# Substitutions in a nanobody designed against SH3 domain-binding glutamic acid-rich-like protein

The starting design was a 118-residue nanobody (VHH) modelled against the vertebrate SH3 domain-binding glutamic acid-rich-like protein. However plausible they look, all structures and binding effects here are predictions, not measurements.

Target sequence: MVVKVYFTSVTGSREIKSKQSELMRILDSKCIEYERVDISVDDSVRTEMREKCGNPKAIPPQIFSNDLYCGDYEEFSAAVENDILSQFLKLKD

Starting nanobody: EVQLVESGGGLVQPGRSLTLSCAASGFTSSIRTMGWYRQAPGKQRELVAAINGVGTNYADSVKGRFTISRDNAKNSIYLQMNSLRPEDTALYYCAAFVFENKRLTLYWGQGTQVTVSS

This is the structural model for those sequences.
Amino acid sequence: MVVKVYFTSVTGSREIKSKQSELMRILDSKCIEYERVDISVDDSVRTEMREKCGNPKAIPPQIFSNDLYCGDYEEFSAAVENDILSQFLKLKD
Amino acid sequence: EVQLVESGGGLVQPGRSLTLSCAASGFTSSIRTMGWYRQAPGKQRELVAAINGVGTNYADSVKGRFTISRDNAKNSIYLQMNSLRPEDTALYYCAAFVFENKRLTLYWGQGTQVTVSS
Repeated sequence: MVVKVYFTSVTGSREIKSKQSELMRILDSKCIEYERVDISVDDSVRTEMREKCGNPKAIPPQIFSNDLYCGDYEEFSAAVENDILSQFLKLKD
Repeated sequence: EVQLVESGGGLVQPGRSLTLSCAASGFTSSIRTMGWYRQAPGKQRELVAAINGVGTNYADSVKGRFTISRDNAKNSIYLQMNSLRPEDTALYYCAAFVFENKRLTLYWGQGTQVTVSS
């Protein structure tokens, strides 16, 4: 099981910064291991994120599990609120 | 009202194949992700396979033997299980994640039993 979070270290958007930080904080607090993939390092990484999401306008953060797209921050946050995060990330139940 | 109905379970000998089906009905929004979970007696429910509009994911224990597929016209998913082993014996559940009205809901079917024994 490999959770990947696409994010950007370079952004002027306070909203993107806040969502990325909160998402990572929650993963850390639940002891969920994940990899971070920084889309600011190369345009090809941003393109990869958008292709894998099936959304040419996707913005970070975007979450994947074993390369299957799980969702964006809103869906992640909803999974936390409904106590179904493990199923959302395709983790053991 | 949302409904997930599994079918195709049964008793088979090791090395044989089965195909599970899951039909989804009553959904007003597109289902983002569907998948198969299984639970053997005394064990936790575990992911077997998942599918969405951009890809598939498999548990390591079934990779190369099981194939998940989706028929969007029938709003159904399938699990082709080849080279079945006794360890695949479990109750198999269909699951669907629905994002609607800014809420994420996980729906489960009732399950279909797969038993692999001599």

Numbering is sequential along each chain and follows no antibody scheme.

The nanobody's CDR3 lay across a helical patch of the target. Its Phe97 rested against target Ile84, Gln87 and Phe88, its Phe99 against Glu75, and its Leu106 against Ile84 and Gln87. Binder Leu104 sat among target Ala78, Ala79, Ile84 and Phe88, with a backbone hydrogen bond to Asn82.

In CDR2, Asn52 and Asn57 met the target's strand residue Leu68, Asn52 hydrogen-bonded to the backbone of target Tyr69, and Val54 touched target Lys52. Arg32 of CDR1 lay against Tyr69 and formed a salt bridge with target Glu75, while framework residues Leu47 and Ala50 contacted target Lys90.

Each candidate was made from, and compared with, the best design up to that point, called the baseline.

## Leu104Trp

The Leu104Trp substitution was predicted to leave the nanobody less able to bind the target. Leucine had fitted among target Ala78, Ala79, Ile84 and Phe88, whereas the tryptophan candidate could not be placed reliably. The indole may have been too bulky for that hydrophobic patch. The starting design remained the baseline.

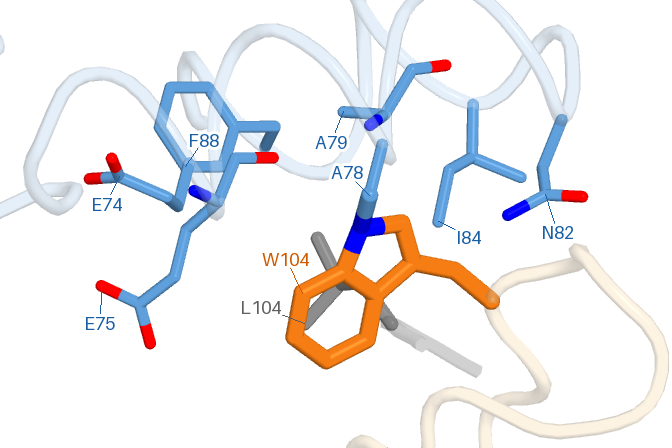
Leu104Trp, with the old side chain in gray, the new one in orange, and target residues including Ala78, Ala79, Ile84 and Phe88 in blue. In every panel, a dashed line is a polar contact in that particular model; a bond that most other predictions lack is treated as absent in the text.

## Asn57Leu

With Asn57Leu, modelled binding was far better. Asparagine at this CDR2 position had contacted only target Leu68, while leucine also reached Met1, Ser65 and Asn66. Elsewhere, binder Phe99 gained a contact with target Ala78. A nonpolar side chain of similar size probably covered Leu68 and Met1 better than an amide, which is costly to bury without hydrogen-bond partners. This candidate became the baseline.

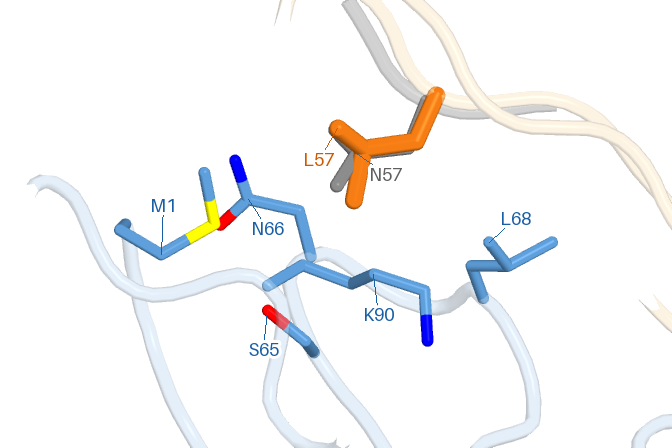
Asn57Leu beside target Met1, Ser65, Asn66 and Leu68.

## Thr105Asn

Thr105Asn was evaluated for its effect on binding, and the computed call was neutral. This CDR3 threonine had only grazed target Asn82 and Ile84, and asparagine formed a hydrogen bond to Asn82. Such a bond may do little more than replace one with water. The substitution was not kept.

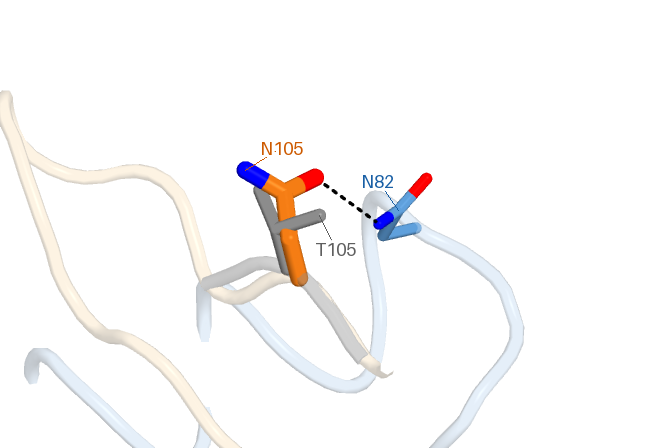
Thr105Asn next to target Asn82.

## Glu100Arg

Given Glu100Arg, the candidate was expected to surpass the baseline in binding. Neither residue at this CDR3 position held a steady contact with the target, and binder Phe99 lost its contact with Ala78, so the contacts did not explain the gain. One possibility is that reversing the charge suited the target's acidic Glu74 and Glu75, which lay against neighbouring Phe99. Arg100 was carried forward with Leu57.

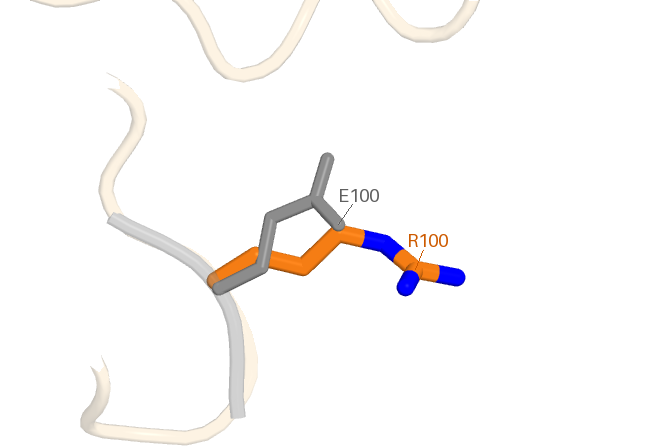
Glu100Arg, with no target residue close enough to be drawn.

## Phe97His and Phe99Tyr

Together, Phe97His and Phe99Tyr were predicted to leave the nanobody far less able to bind. Phe97 had leaned on target Ile84, Gln87 and Phe88, but histidine merely brushed Phe88. Tyr99 kept target Glu75 and lost Glu74. The pose also shifted, and binder Leu106 came away from target Ile84. Lost hydrophobic contact was a likely cause, though this pair alone could not separate the substitutions. Neither was retained.

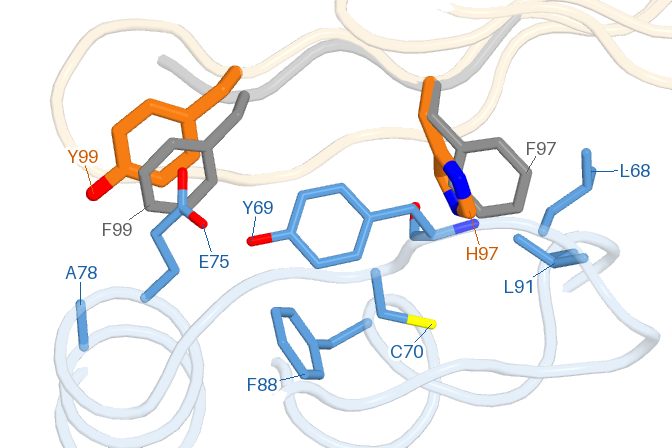
Phe97His and Phe99Tyr near target Tyr69, Glu75, Ala78 and Phe88, with the old binder laid onto the new pose.

## Gly55Tyr and Phe99Thr

Under Gly55Tyr and Phe99Thr, predicted binding was far worse. Gly55 in CDR2 had skimmed target Leu68, and Phe99 had covered Glu74 and Glu75. No dependable arrangement of the new complex emerged. Crowding at position 55, loss of the ring at 99, or both could have been responsible, and the baseline stood.

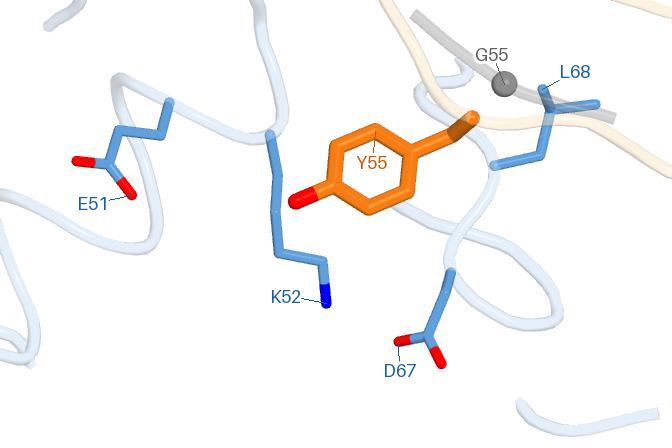
Gly55Tyr with target Glu51, Lys52, Asp67 and Leu68.

## Phe99His

For Phe99His alone, the computed verdict on binding was strongly unfavorable. Histidine preserved the contacts with target Glu74 and Glu75 and even added a hydrogen bond to Glu75, so lost contacts were no explanation. Perhaps a larger, less polar ring lay better against the aliphatic parts of those glutamates. Phe99 stayed.

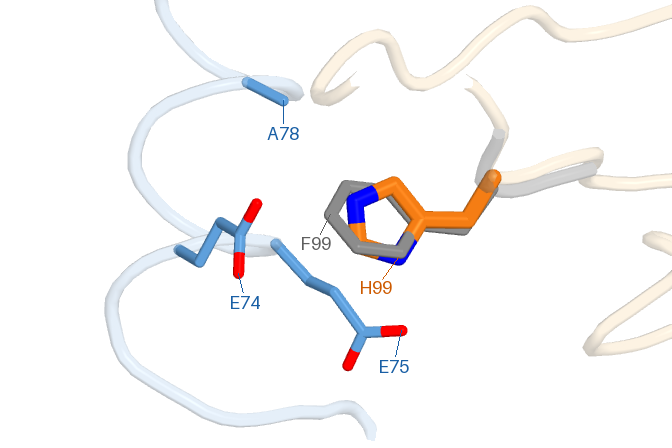
Phe99His with target Glu74, Glu75 and Ala78.

## Lys102Gly and Thr105Asp

The candidate carrying Lys102Gly and Thr105Asp, both in CDR3, was expected to bind better than the baseline. Position 102 hardly reached target Ala78 before or after, while Asp105 turned a glancing contact into a hydrogen bond with target Asn82.

Asparagine had bonded to the same residue without benefit, so a hydrogen bond alone was an unlikely explanation. The carboxylate, the removal of lysine or the flexibility of glycine might each have mattered. Both substitutions entered the baseline.

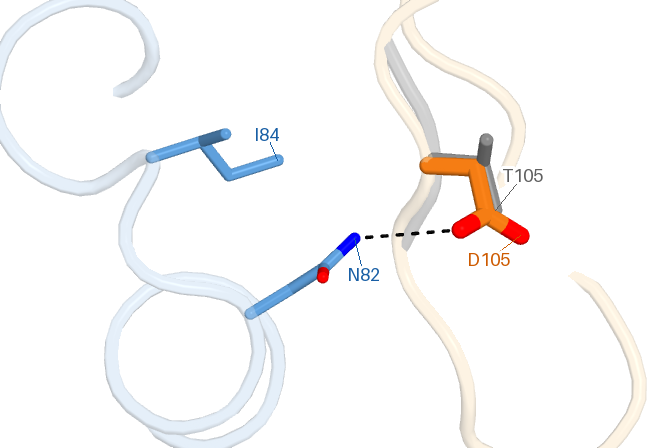
Thr105Asp beside target Asn82 and Ile84.

## Phe99Tyr

On its own, Phe99Tyr was predicted to leave the nanobody about as able to bind as before. Tyrosine stayed against target Glu75 and gave up Glu74, suggesting that the six-membered ring was what counted. Although the baseline had since changed, this pointed to Phe97His as the main liability in the earlier pair. Tyr99 was not adopted.

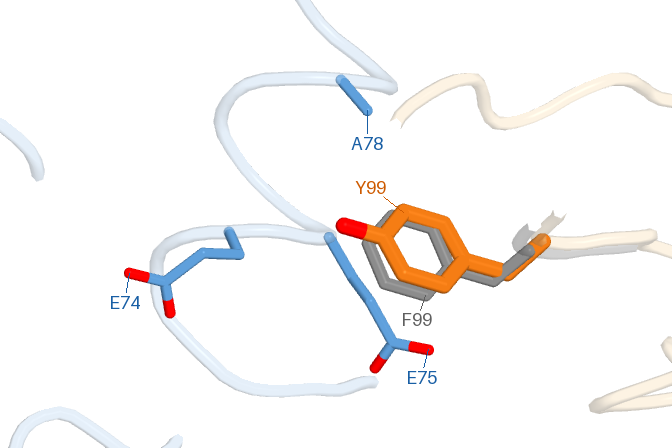
Phe99Tyr with target Glu74, Glu75 and Ala78.

## Gly102Glu

With Gly102Glu, modelled binding was essentially unaffected. Glutamate, like glycine, made only marginal contact with target Ala78. This tolerance argued against glycine's flexibility being the source of the earlier gain. The baseline kept Gly102.

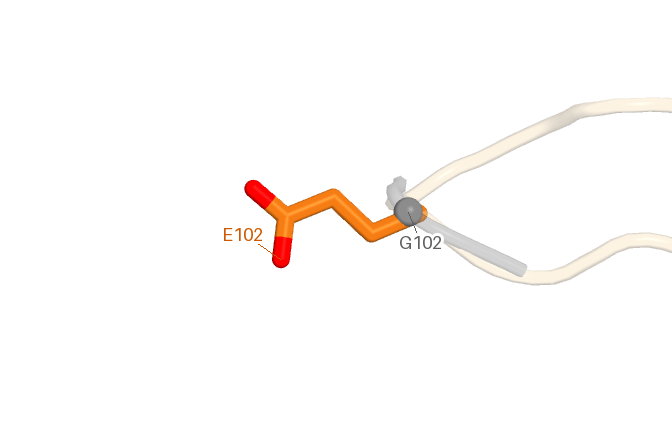
Gly102Glu, with no target residue near enough to show.

## Arg103Trp and Leu104Trp

Arg103Trp and Leu104Trp were assessed together, and the predicted effect on binding was strongly unfavorable. Arg103 had scarcely met target Ala78, whereas Trp103 rested on Asn82. Trp104 kept leucine's contacts and added target Glu75, including a hydrogen bond to its backbone, and binder Val54 picked up target Lys52.

However, binder Phe97 lost Ile84 and Phe88, and Asp105 lost its bond to Asn82. The large rings seemed to make their contacts at the expense of the rest of CDR3, and both were dropped.

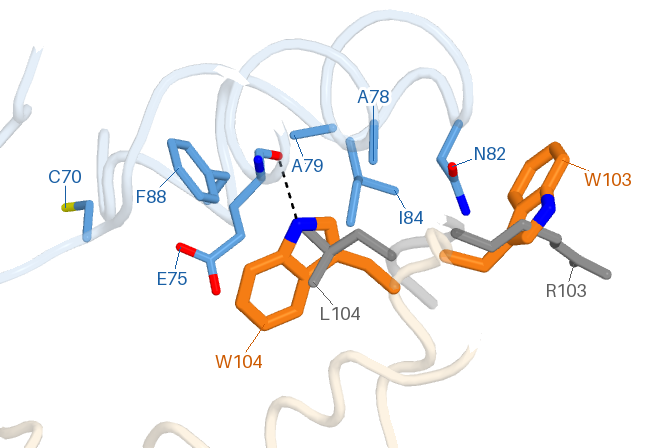
Arg103Trp and Leu104Trp among target Glu75, Ala78, Ala79, Asn82, Ile84 and Phe88.

## Phe97Asn and Asp105Trp

Given Phe97Asn and Asp105Trp, the candidate was expected to fall far short of the baseline in binding. The pair removed both the ring lying against target Ile84, Gln87 and Phe88 and the carboxylate bonded to Asn82. Either loss could have contributed, and the resulting model was too uncertain for new contacts to be read. The baseline was unchanged.

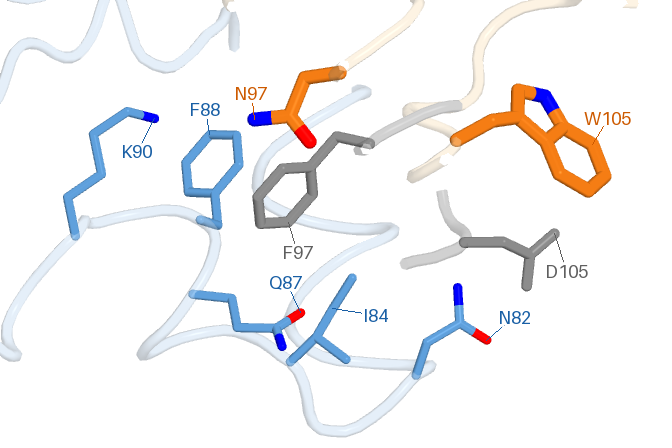
Phe97Asn and Asp105Trp with target Asn82, Ile84, Gln87 and Phe88.

## Phe97Ser

Phe97Ser was predicted to make the nanobody much less able to bind. With this single change, it no longer settled convincingly on the target. A small polar serine presumably could not replace phenylalanine's broad contact with target Ile84, Gln87 and Phe88, a reading consistent with the histidine and asparagine candidates. Phe97 was retained.

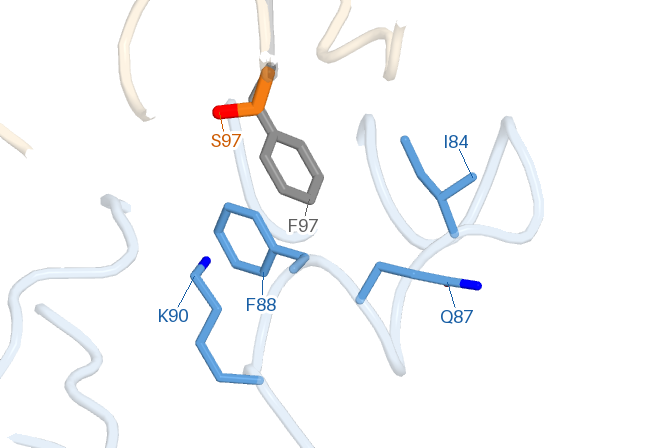
Phe97Ser near target Ile84, Gln87, Phe88 and Lys90, with the candidate laid onto the earlier design's pose.

## Thr56Val and Leu104Val

Under Thr56Val and Leu104Val, computed binding was far worse. Position 56 in CDR2 only grazed target Leu68 with either residue. Val104 kept Ala78, Ala79, Ile84 and the backbone bond to Asn82, but no longer reached target Phe88. That made the shorter side chain at 104 the likelier cause, although no candidate isolated it. Neither substitution was kept.

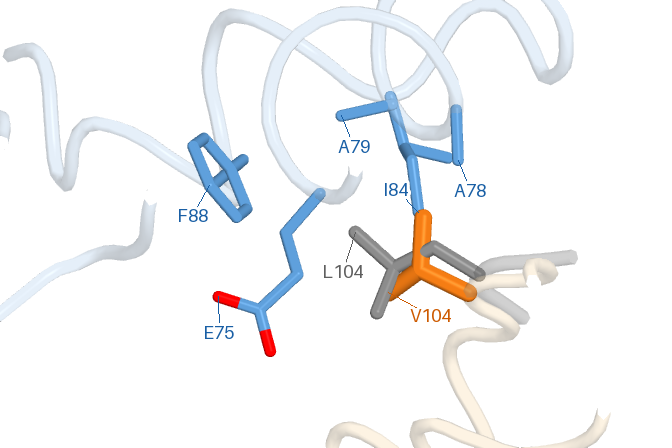
Leu104Val with target Ala78, Ala79, Ile84 and Phe88.

## Arg103Gly

When Arg103Gly was evaluated, the call on predicted binding was strongly unfavorable. Arginine had made only a faint contact with target Ala78, yet the glycine candidate had no trustworthy placement. Direct contacts did not account for this. Glycine may have loosened the loop just where it presented Leu104, or the positive charge may have mattered. Arg103 stayed.

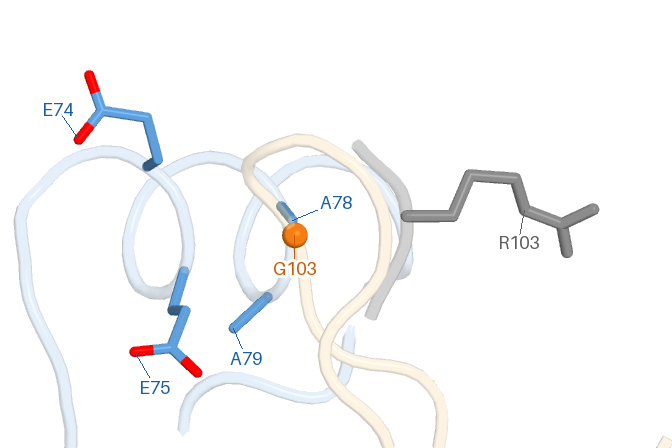
Arg103Gly near target Glu74, Glu75, Ala78 and Ala79, with the candidate laid onto the earlier design's pose.

## Gly55Asn

The Gly55Asn candidate was expected to roughly equal the baseline in binding. Where glycine had skimmed target Leu68, asparagine lay against Asp67 and Leu68 and hydrogen-bonded to the Tyr69 backbone. Binder Asn52 lost its own contact with Leu68, so gains and losses may have cancelled. The substitution was not carried forward.

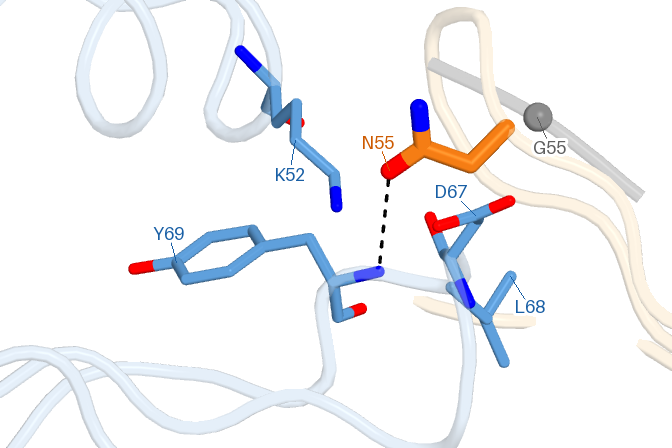
Gly55Asn with target Lys52, Asp67, Leu68 and Tyr69.

## Asn57Leu, Glu100Arg, Lys102Gly and Thr105Asp combined

The best design overall carried these four substitutions. It was predicted to bind far better than the start, and its interface was modelled with confidence.

Final nanobody: EVQLVESGGGLVQPGRSLTLSCAASGFTSSIRTMGWYRQAPGKQRELVAAINGVGTLYADSVKGRFTISRDNAKNSIYLQMNSLRPEDTALYYCAAFVFRNGRLDLYWGQGTQVTVSS

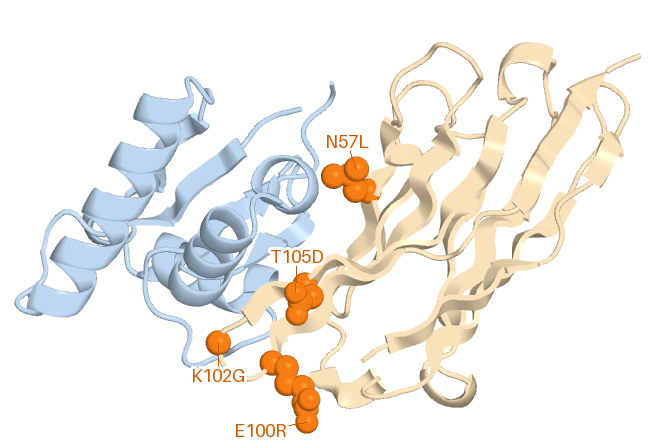
The whole final complex, with the target in pale blue, the binder in pale orange and the side chains that differ from the start as orange spheres.

## What this target wants from a binder

The predictions favored well-fitted hydrophobic side chains on two surfaces. On the target's helical patch around Ile84 and Phe88, that meant phenylalanine at binder position 97 and leucine at 104, supported by Leu106. Near target Leu68 and Met1, it meant leucine at 57. Position 99 did best with phenylalanine or tyrosine against target Glu75.

Around this core, the preferred design had polar links from binder Arg32 to Glu75, Asn52 to the Tyr69 backbone, and Asp105 to Asn82. Arginine was favored over glutamate at 100 and over glycine at 103 despite little direct contact, while 102 accepted glycine or glutamate.

The predictions argued against small or polar residues at 97, histidine at 99, glycine at 103, and tryptophan or probably valine at 104. An extra hydrogen bond was not enough by itself to improve predicted binding.